# Side-chain changes in a minibinder against an Htaa domain-containing protein

The target is an Htaa domain-containing protein from an unclassified Microbacterium.

Target sequence: MATSTLIWPIKRSFTTYVERMDDGQIDLTGGAIRQADNFLFPSAGDGRFAGSVTFSGHYGMLFLQITEIEIGASDRGMLLTVEDEDFTGGRRTLLDLQQPVDLFDGRSYPSPQLTTEGSELFFENYPAGSVFDPVRIRNE

Starting binder sequence: KKKKEKKKRKVKLLEKMYERFKKRGGKNPKALKIFKEIIDLVADNDIEFSIGEVIEMIEELLK

Folding the sequences together gives this model.
């Protein structure tokens, strides 16, 4: 039985931005862990991944959560989506994953692109089409 | 006309950030007041802004 882990820095410039704030925090819950620059999300089956990474700062005015990650095919291509109670339907399309690269132990999406909906989650700090850091799925 | 629609989106994003901040039990009533006032200011005037610029302005006013 294969167990998968989603390995992803999200966007290093953003994590650096948050970490440089006097009151910046990056909190990991639900089984997400951090190793070096990567966040690791354990599989929850069927293209779903458990764990949450929460960014906060600026007196609490900056608040962004990457949670309930799901990777799946759609008529828009291969997408990465997240749970967002403030988005219509509760699921926000964050990334267009683009072309995969097969690895001996999984798969990588080296050039995922931020969607319009994803840009709004990041407070327009990154325009739609911005290339985010590589998403890797490692099979155990 | 595209500038006006883009500003409307930015104001809407600021309002969502304000509501999320308020919902999470904003323990800083001065920050809530200033945040709301700055949103109203940029919404009611012909001011170009980025979300980051607004947040930094609010933070400076809180110092």
């Amino acid at each position: 039985m294969a167990t998968s882990t989603l390995i992803w820095p999200i966007k290093r410039s953003f994590t650096t931005y948050v970490e440089r704030m006097d009151d910046g925090q990056i909190d990991l819950t639900g089984g997400a862990i951090r190793q070096a620059d990567n966040f690791l999300f354990p599989s929850a089956g069927d293209g779903r991944f458990a764990g949450s990474v929460t960014f906060s700062g600026h007196y609490g005015m900056l608040f962004l959560q990457i949670t309930e990650i799901e990777i799946g095919a759609s008529d828009r291509g291969m997408l990465l989506t997240v749970e967002d109670e403030d988005f219509t339907g509760g699921r926000r399309t964050l990334l267009d994953l683009q072309q995969p690269v097969d690895l001996f132990d999984g798969r990588s999406y080296p050039s995922p692109q931020l969607t319009t909906e994803g840009s709004e989650l990041f407070f327009e700090n990154y325009p739609a089409g911005s290339v985010f850091d590589p998403v890797r799925i490692r099979n155990e | 006309k595209k500038k006006k629609e883009k500003k409307k989106r930015k104001v809407k994003l600021l309002e969502k950030m304000y509501e999320r901040f308020k919902k999470r039990g904003g323990k800083n009533p001065k920050a809530l007041k200033i945040f709301k006032e700055i949103i109203d200011l940029v919404a009611d005037n012909d001011i170009e802004f980025s979300i980051g610029e607004v947040i930094e302005m609010i933070e400076e006013l809180l110092k």

All structures and binding effects come from a computational model, not from measurement.

## 1. K23R

K23R changes a lysine in binder helix 1 that forms salt bridges with target E85 and D86. The predicted interface is likely better than that of the reference, meaning the best design so far, here the starting binder.

R23 pairs only with D86 in this model, so added contacts do not explain the gain. Its broad guanidinium group may suit this acidic loop better. K23R is carried forward.

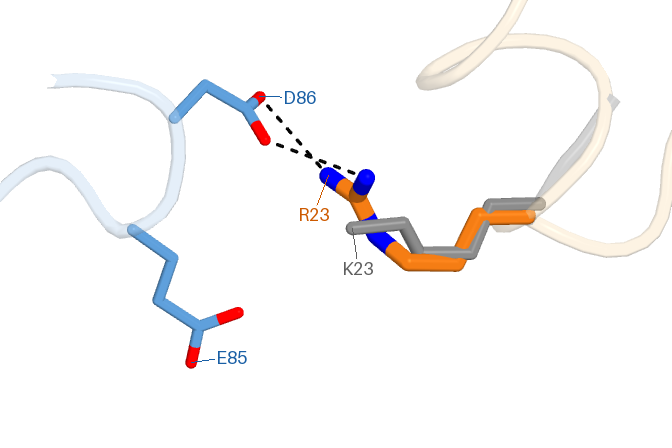
K23R beside target E85 and D86, with the old side chain gray, the new one orange and target residues blue. In every panel, a dashed line is a polar contact in that particular model; only those that persist from model to model count as bonds in the text.

## 2. L13I

L13I alters a helix 1 leucine that rests against target E120 and E124. The model predicts improved binding.

I13 touches the same two glutamates. Branching closer to the backbone may fit their aliphatic portions more snugly, although the contacts show no difference. L13I joins the reference.

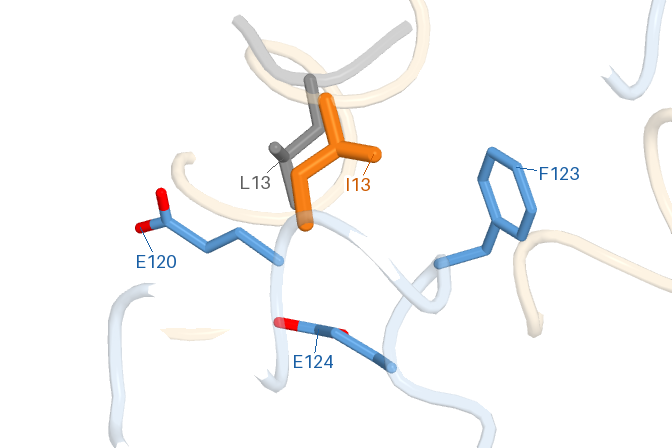
L13I with target E120, F123 and E124.

## 3. I55F

The binder is changed by I55F in helix 3, where the isoleucine lies against target H58 and M61. The expected result is impaired binding.

F55 keeps both partners, and binder R20 gains a salt bridge to target D84. The rigid ring may nevertheless fit this loop less well than a compact aliphatic group. I55 stays.

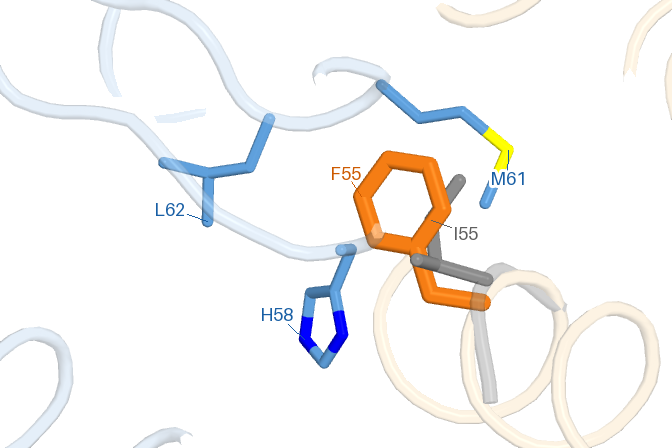
I55F with target H58, M61 and L62.

## 4. R24V

R24V replaces a helix 1 arginine that hydrogen-bonds to the backbone of target G60 and leans on target F63. The computed interface is likely worse than that of the reference.

V24 touches only G60. Among other shifts, binder R20 loses its hydrogen bond to the F63 backbone, binder F21 loses contact with G60, and binder R9 swaps target E124 for E120. Valine probably lacks the reach and polarity to support the original arrangement. The change is dropped.

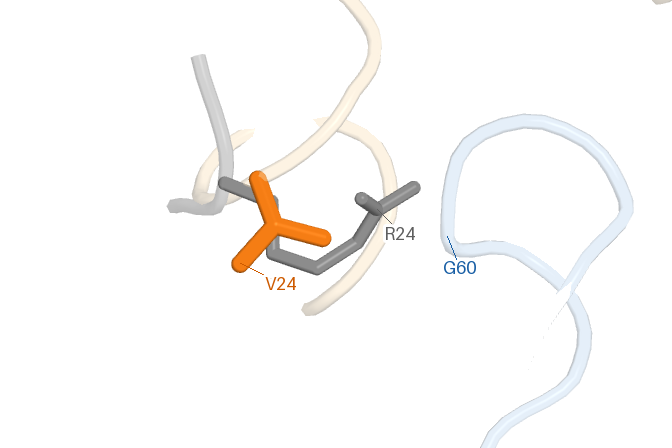
R24V near target G60, with the old binder laid onto the new pose.

## 5. R23Y

R23Y removes the helix 1 arginine that, in the current reference model, bridges to both target E85 and D86. The model predicts weaker binding.

Y23 makes no lasting target contact, and binder K16 now lies near the like-charged target R92. Losing a positive charge opposite the acidic loop is the likely cause. R23 is retained.

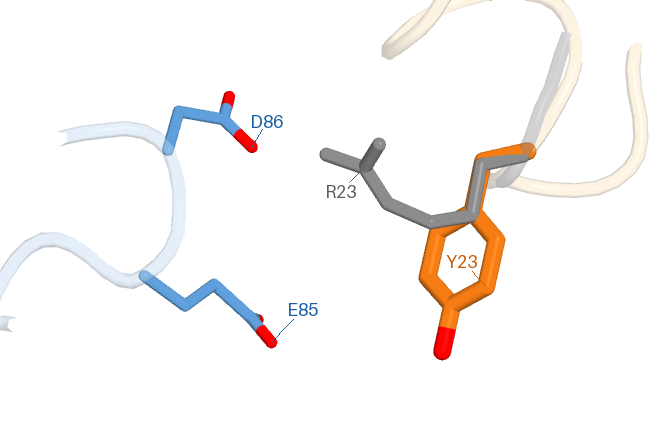
R23Y with target E85 and D86.

## 6. G52L

G52L adds a side chain to helix 3, where glycine has no consistent contact with the target. Enhanced binding is predicted to follow.

L52 nestles against target Y17, F123 and N125, and binder E56 gains a hydrogen bond to Y17. The leucine plausibly fills vacant space beside two aromatic rings and buries nonpolar surface. This variant becomes the reference.

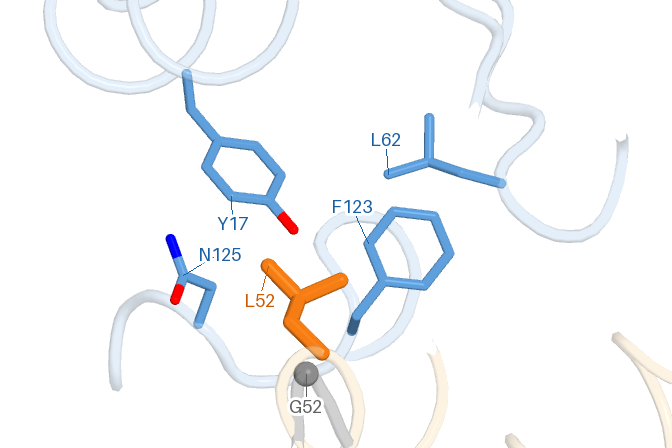
G52L with target Y17, L62, F123 and N125.

## 7. I55F

I55F is tried again, now with L52 one helical turn away and I55 still touching target H58 and M61. The modelled interface is likely poorer than that of the reference.

F55 additionally reaches target L62, and binder K16 forms a salt bridge with target E120. The same outcome in two backgrounds suggests that shape matters more here than extra contact. I55 again stays.

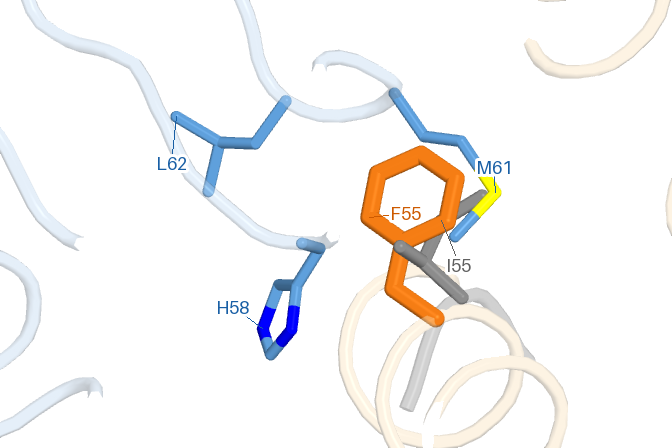
I55F beside target H58, M61 and L62.

## 8. K30L

K30L changes a helix 2 lysine that has no stable partner on the target. The model predicts essentially unaltered binding.

L30 has no partner either, which probably explains why removing the charge matters little. The reference keeps K30.

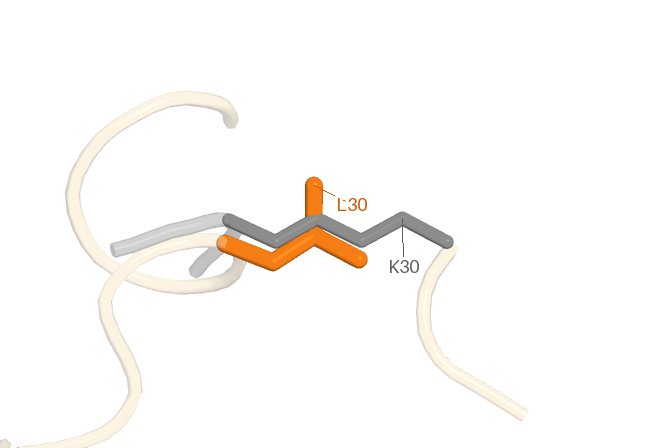
K30L, with no target residue close enough to be drawn.

## 9. F35L

The binder is changed by F35L in helix 2, where the phenylalanine contacts target M61. The computed consequence is impaired binding.

L35 still touches M61, but binder R20 loses its hydrogen bond to the target F63 backbone. Aromatic rings pair favorably with methionine, and the smaller leucine may cover it less well. F35 is kept.

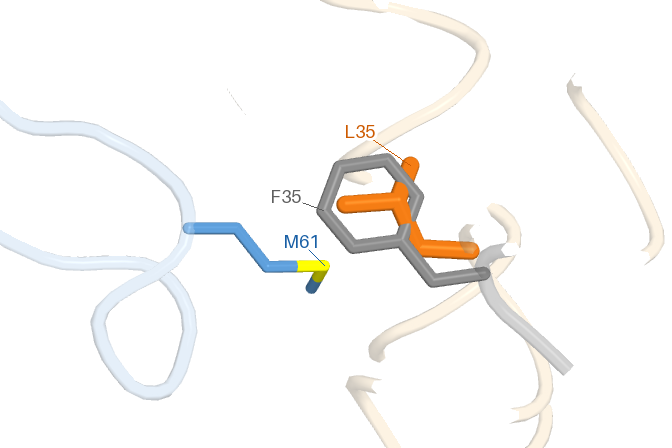
F35L with target M61.

## 10. E59S

E59S replaces a helix 3 glutamate that touches and hydrogen-bonds to target H58 while sitting near the negatively charged target D23. The predicted interface is likely better than that of the reference.

S59 preserves both interactions with H58 and also contacts target Y59, while binder K63 gains a salt bridge to target D22. Serine probably relieves charge repulsion without sacrificing the hydrogen bond. E59S is carried forward.

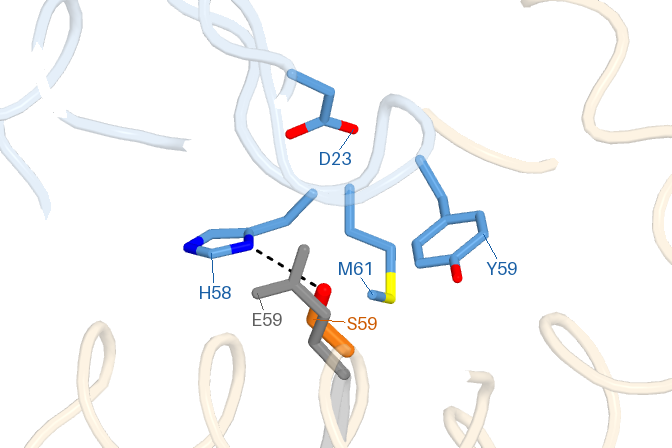
E59S with target D23, H58, Y59 and M61.

## 11. I58V

I58V shortens a helix 3 isoleucine that sits against target M61. Modelled binding is about the same.

V58 still reaches M61, so the missing carbon appears dispensable. The reference retains I58.

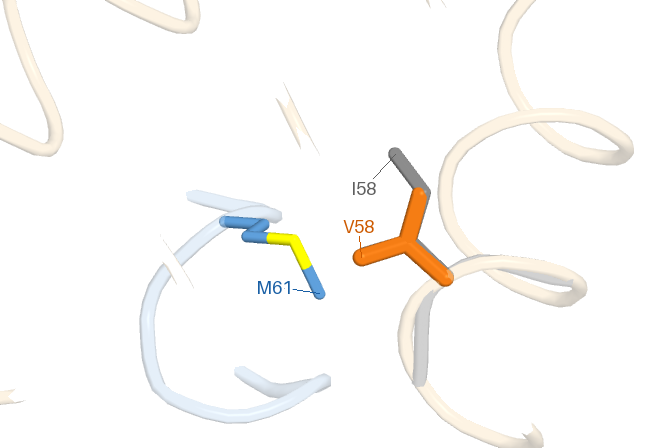
I58V with target M61.

## 12. F35A

F35A removes the helix 2 aromatic ring that lies against target M61. Weaker binding is expected to result.

A35 only grazes the methionine. Together with F35L, this suggests that the position needs a large side chain, perhaps specifically an aromatic one. The change is discarded.

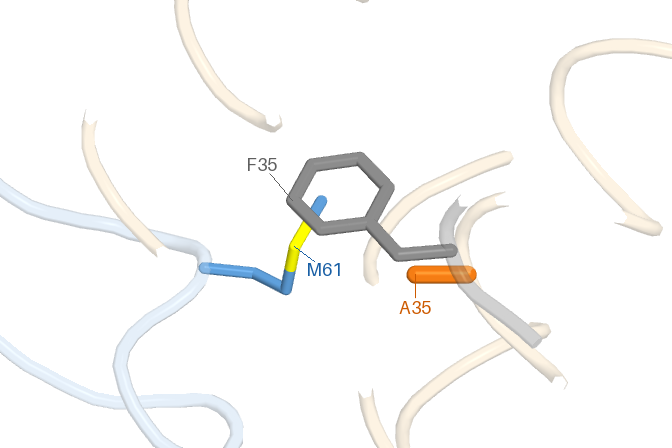
F35A with target M61.

## 13. A31V

A31V enlarges a helix 2 alanine that makes no persistent target contact. The computed interface is likely on a par with that of the reference.

V31 reaches target Y59 and M61, and binder K16 pairs with target E120. The contacts do not explain why these additions bring no predicted benefit. A31 remains.

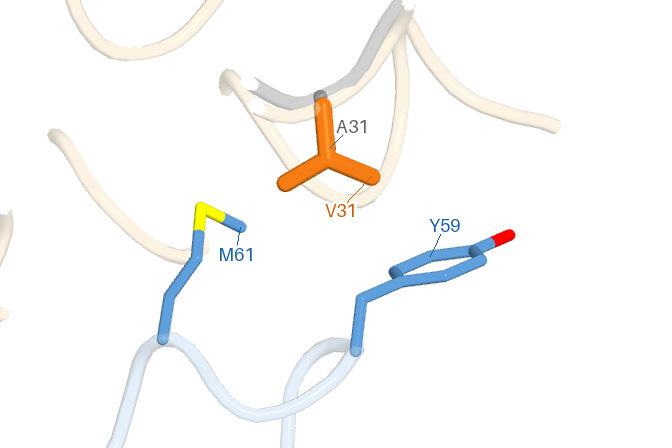
A31V with target Y59 and M61.

## 14. I51V

I51V trims a helix 3 isoleucine in contact with target F123. The model predicts little difference in binding.

V51 keeps that contact, binder I13 now also touches F123, and binder K16 bridges to target E120. These adjustments may offset the smaller side chain. The reference is unchanged.

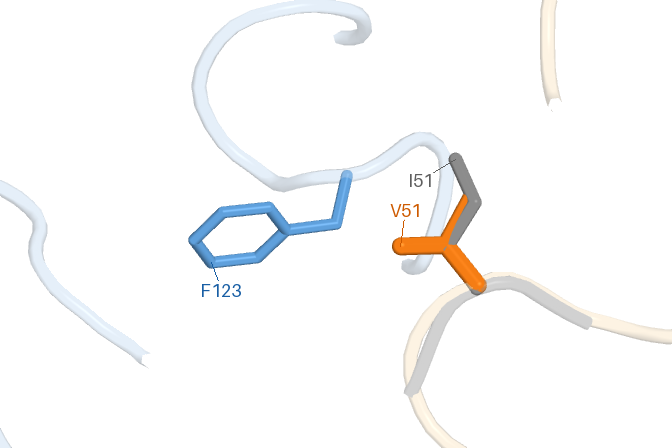
I51V with target F123.

## 15. N45S

The binder is changed by N45S in a loop, where the asparagine does not steadily engage the target. No net effect on binding is predicted.

S45 is similarly uninvolved, consistent with a position outside the interface. N45 stays.

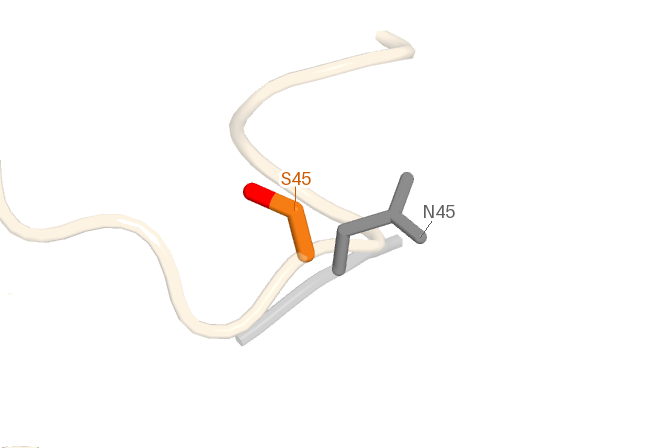
N45S, with no target residue near enough to be shown.

## 16. E56S

E56S shortens a helix 3 glutamate that hydrogen-bonds to target Y17 and rests against both Y17 and target H58. The predicted interface is likely equal to that of the reference.

S56 loses Y17 and only brushes H58. The glutamate's hydrogen bond may contribute little overall, perhaps because water can replace it. The change is not adopted.

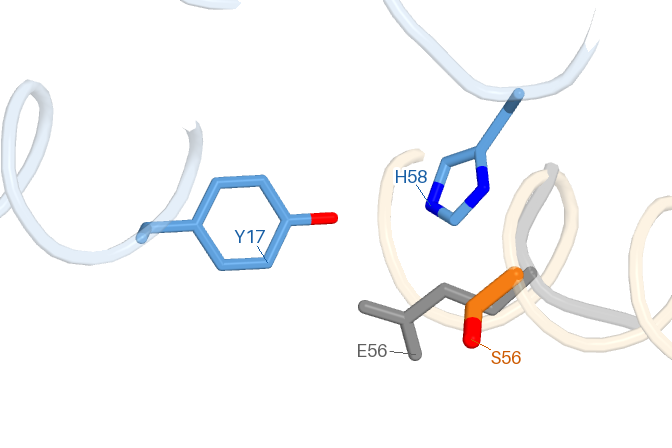
E56S with target Y17 and H58.

## 17. I51Y

I51Y puts tyrosine in place of the helix 3 isoleucine that touches target F123. The model predicts severely impaired binding.

Y51 still contacts F123 and hydrogen-bonds to the backbone of target M61. Binder I55 gains contact with target L62, while binder I13 loses target E120. Since valine is tolerated here, the large ring probably crowds the interface, and burying its hydroxyl may cost more than the new bond returns. I51 is retained.

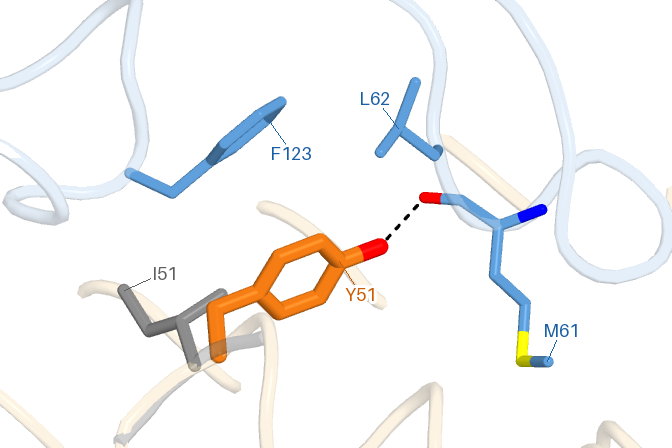
I51Y with target M61, L62 and F123.

## 18. L61M

L61M changes a helix 3 leucine with no regular target contact. The expected result is no net shift in binding.

The binder's new methionine also finds no partner, so this conservative exchange probably leaves the interface undisturbed. The reference keeps L61.

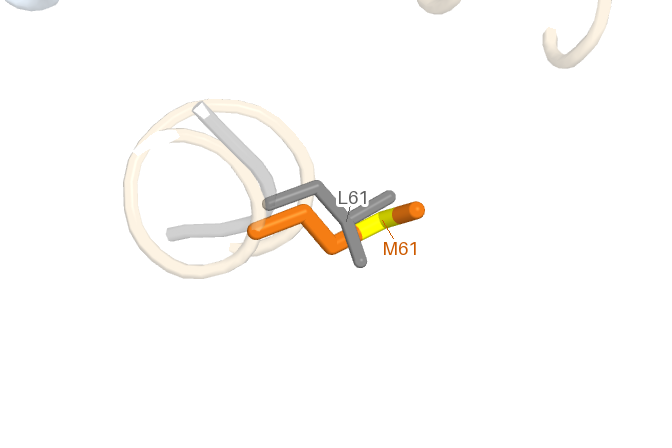
L61M, with no target residue within drawing range.

## Final design

The best design carries L13I+K23R+G52L+E59S. Its predicted binding is far better than that of the starting binder, and its interface is modelled with confidence.

Final binder sequence: KKKKEKKKRKVKILEKMYERFKRRGGKNPKALKIFKEIIDLVADNDIEFSILEVIEMISELLK

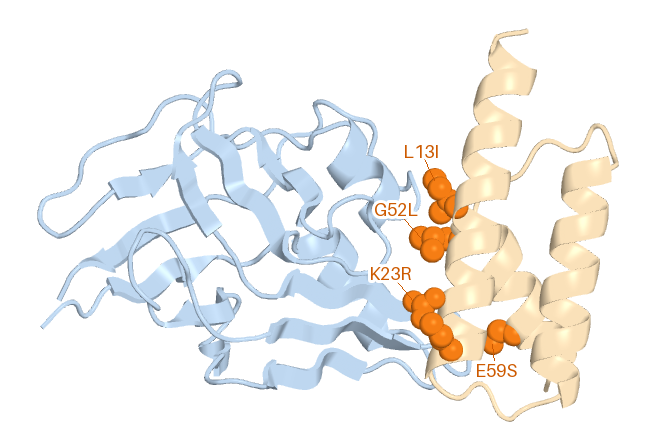
The final complex, with the target pale blue, the binder pale orange and side chains that differ from the start as orange spheres.

## What the predictions favor

The predictions favor closely fitted nonpolar side chains around target M61 and F123. Binder F21, F35, I55 and I58 surround M61, while binder M17, I51 and L52 meet F123. Position 35 does best with phenylalanine among the residues tried, and position 52 benefits from a leucine that also reaches target Y17 and N125. Positions 51, 55 and 58 suit compact branched side chains, with valine tolerated at 51 and 58. At position 13, isoleucine is preferred to leucine against target E120 and E124.

Around this core, the model favors complementing the target's acidic loops. Binder R23 pairs with target E85 and D86, and binder R20 with D86, while the long side chains of R20 and R24 lie against target F63. Position 59 suits a small, neutral residue that hydrogen-bonds to target H58.

The changes to avoid, by these predictions, are aromatic rings at binder positions 51 and 55, smaller side chains at 24 and 35, loss of positive charge at 23, and negative charge at 59 near target D23. The changes tried away from the interface make little difference, and an added contact does not by itself improve predicted binding.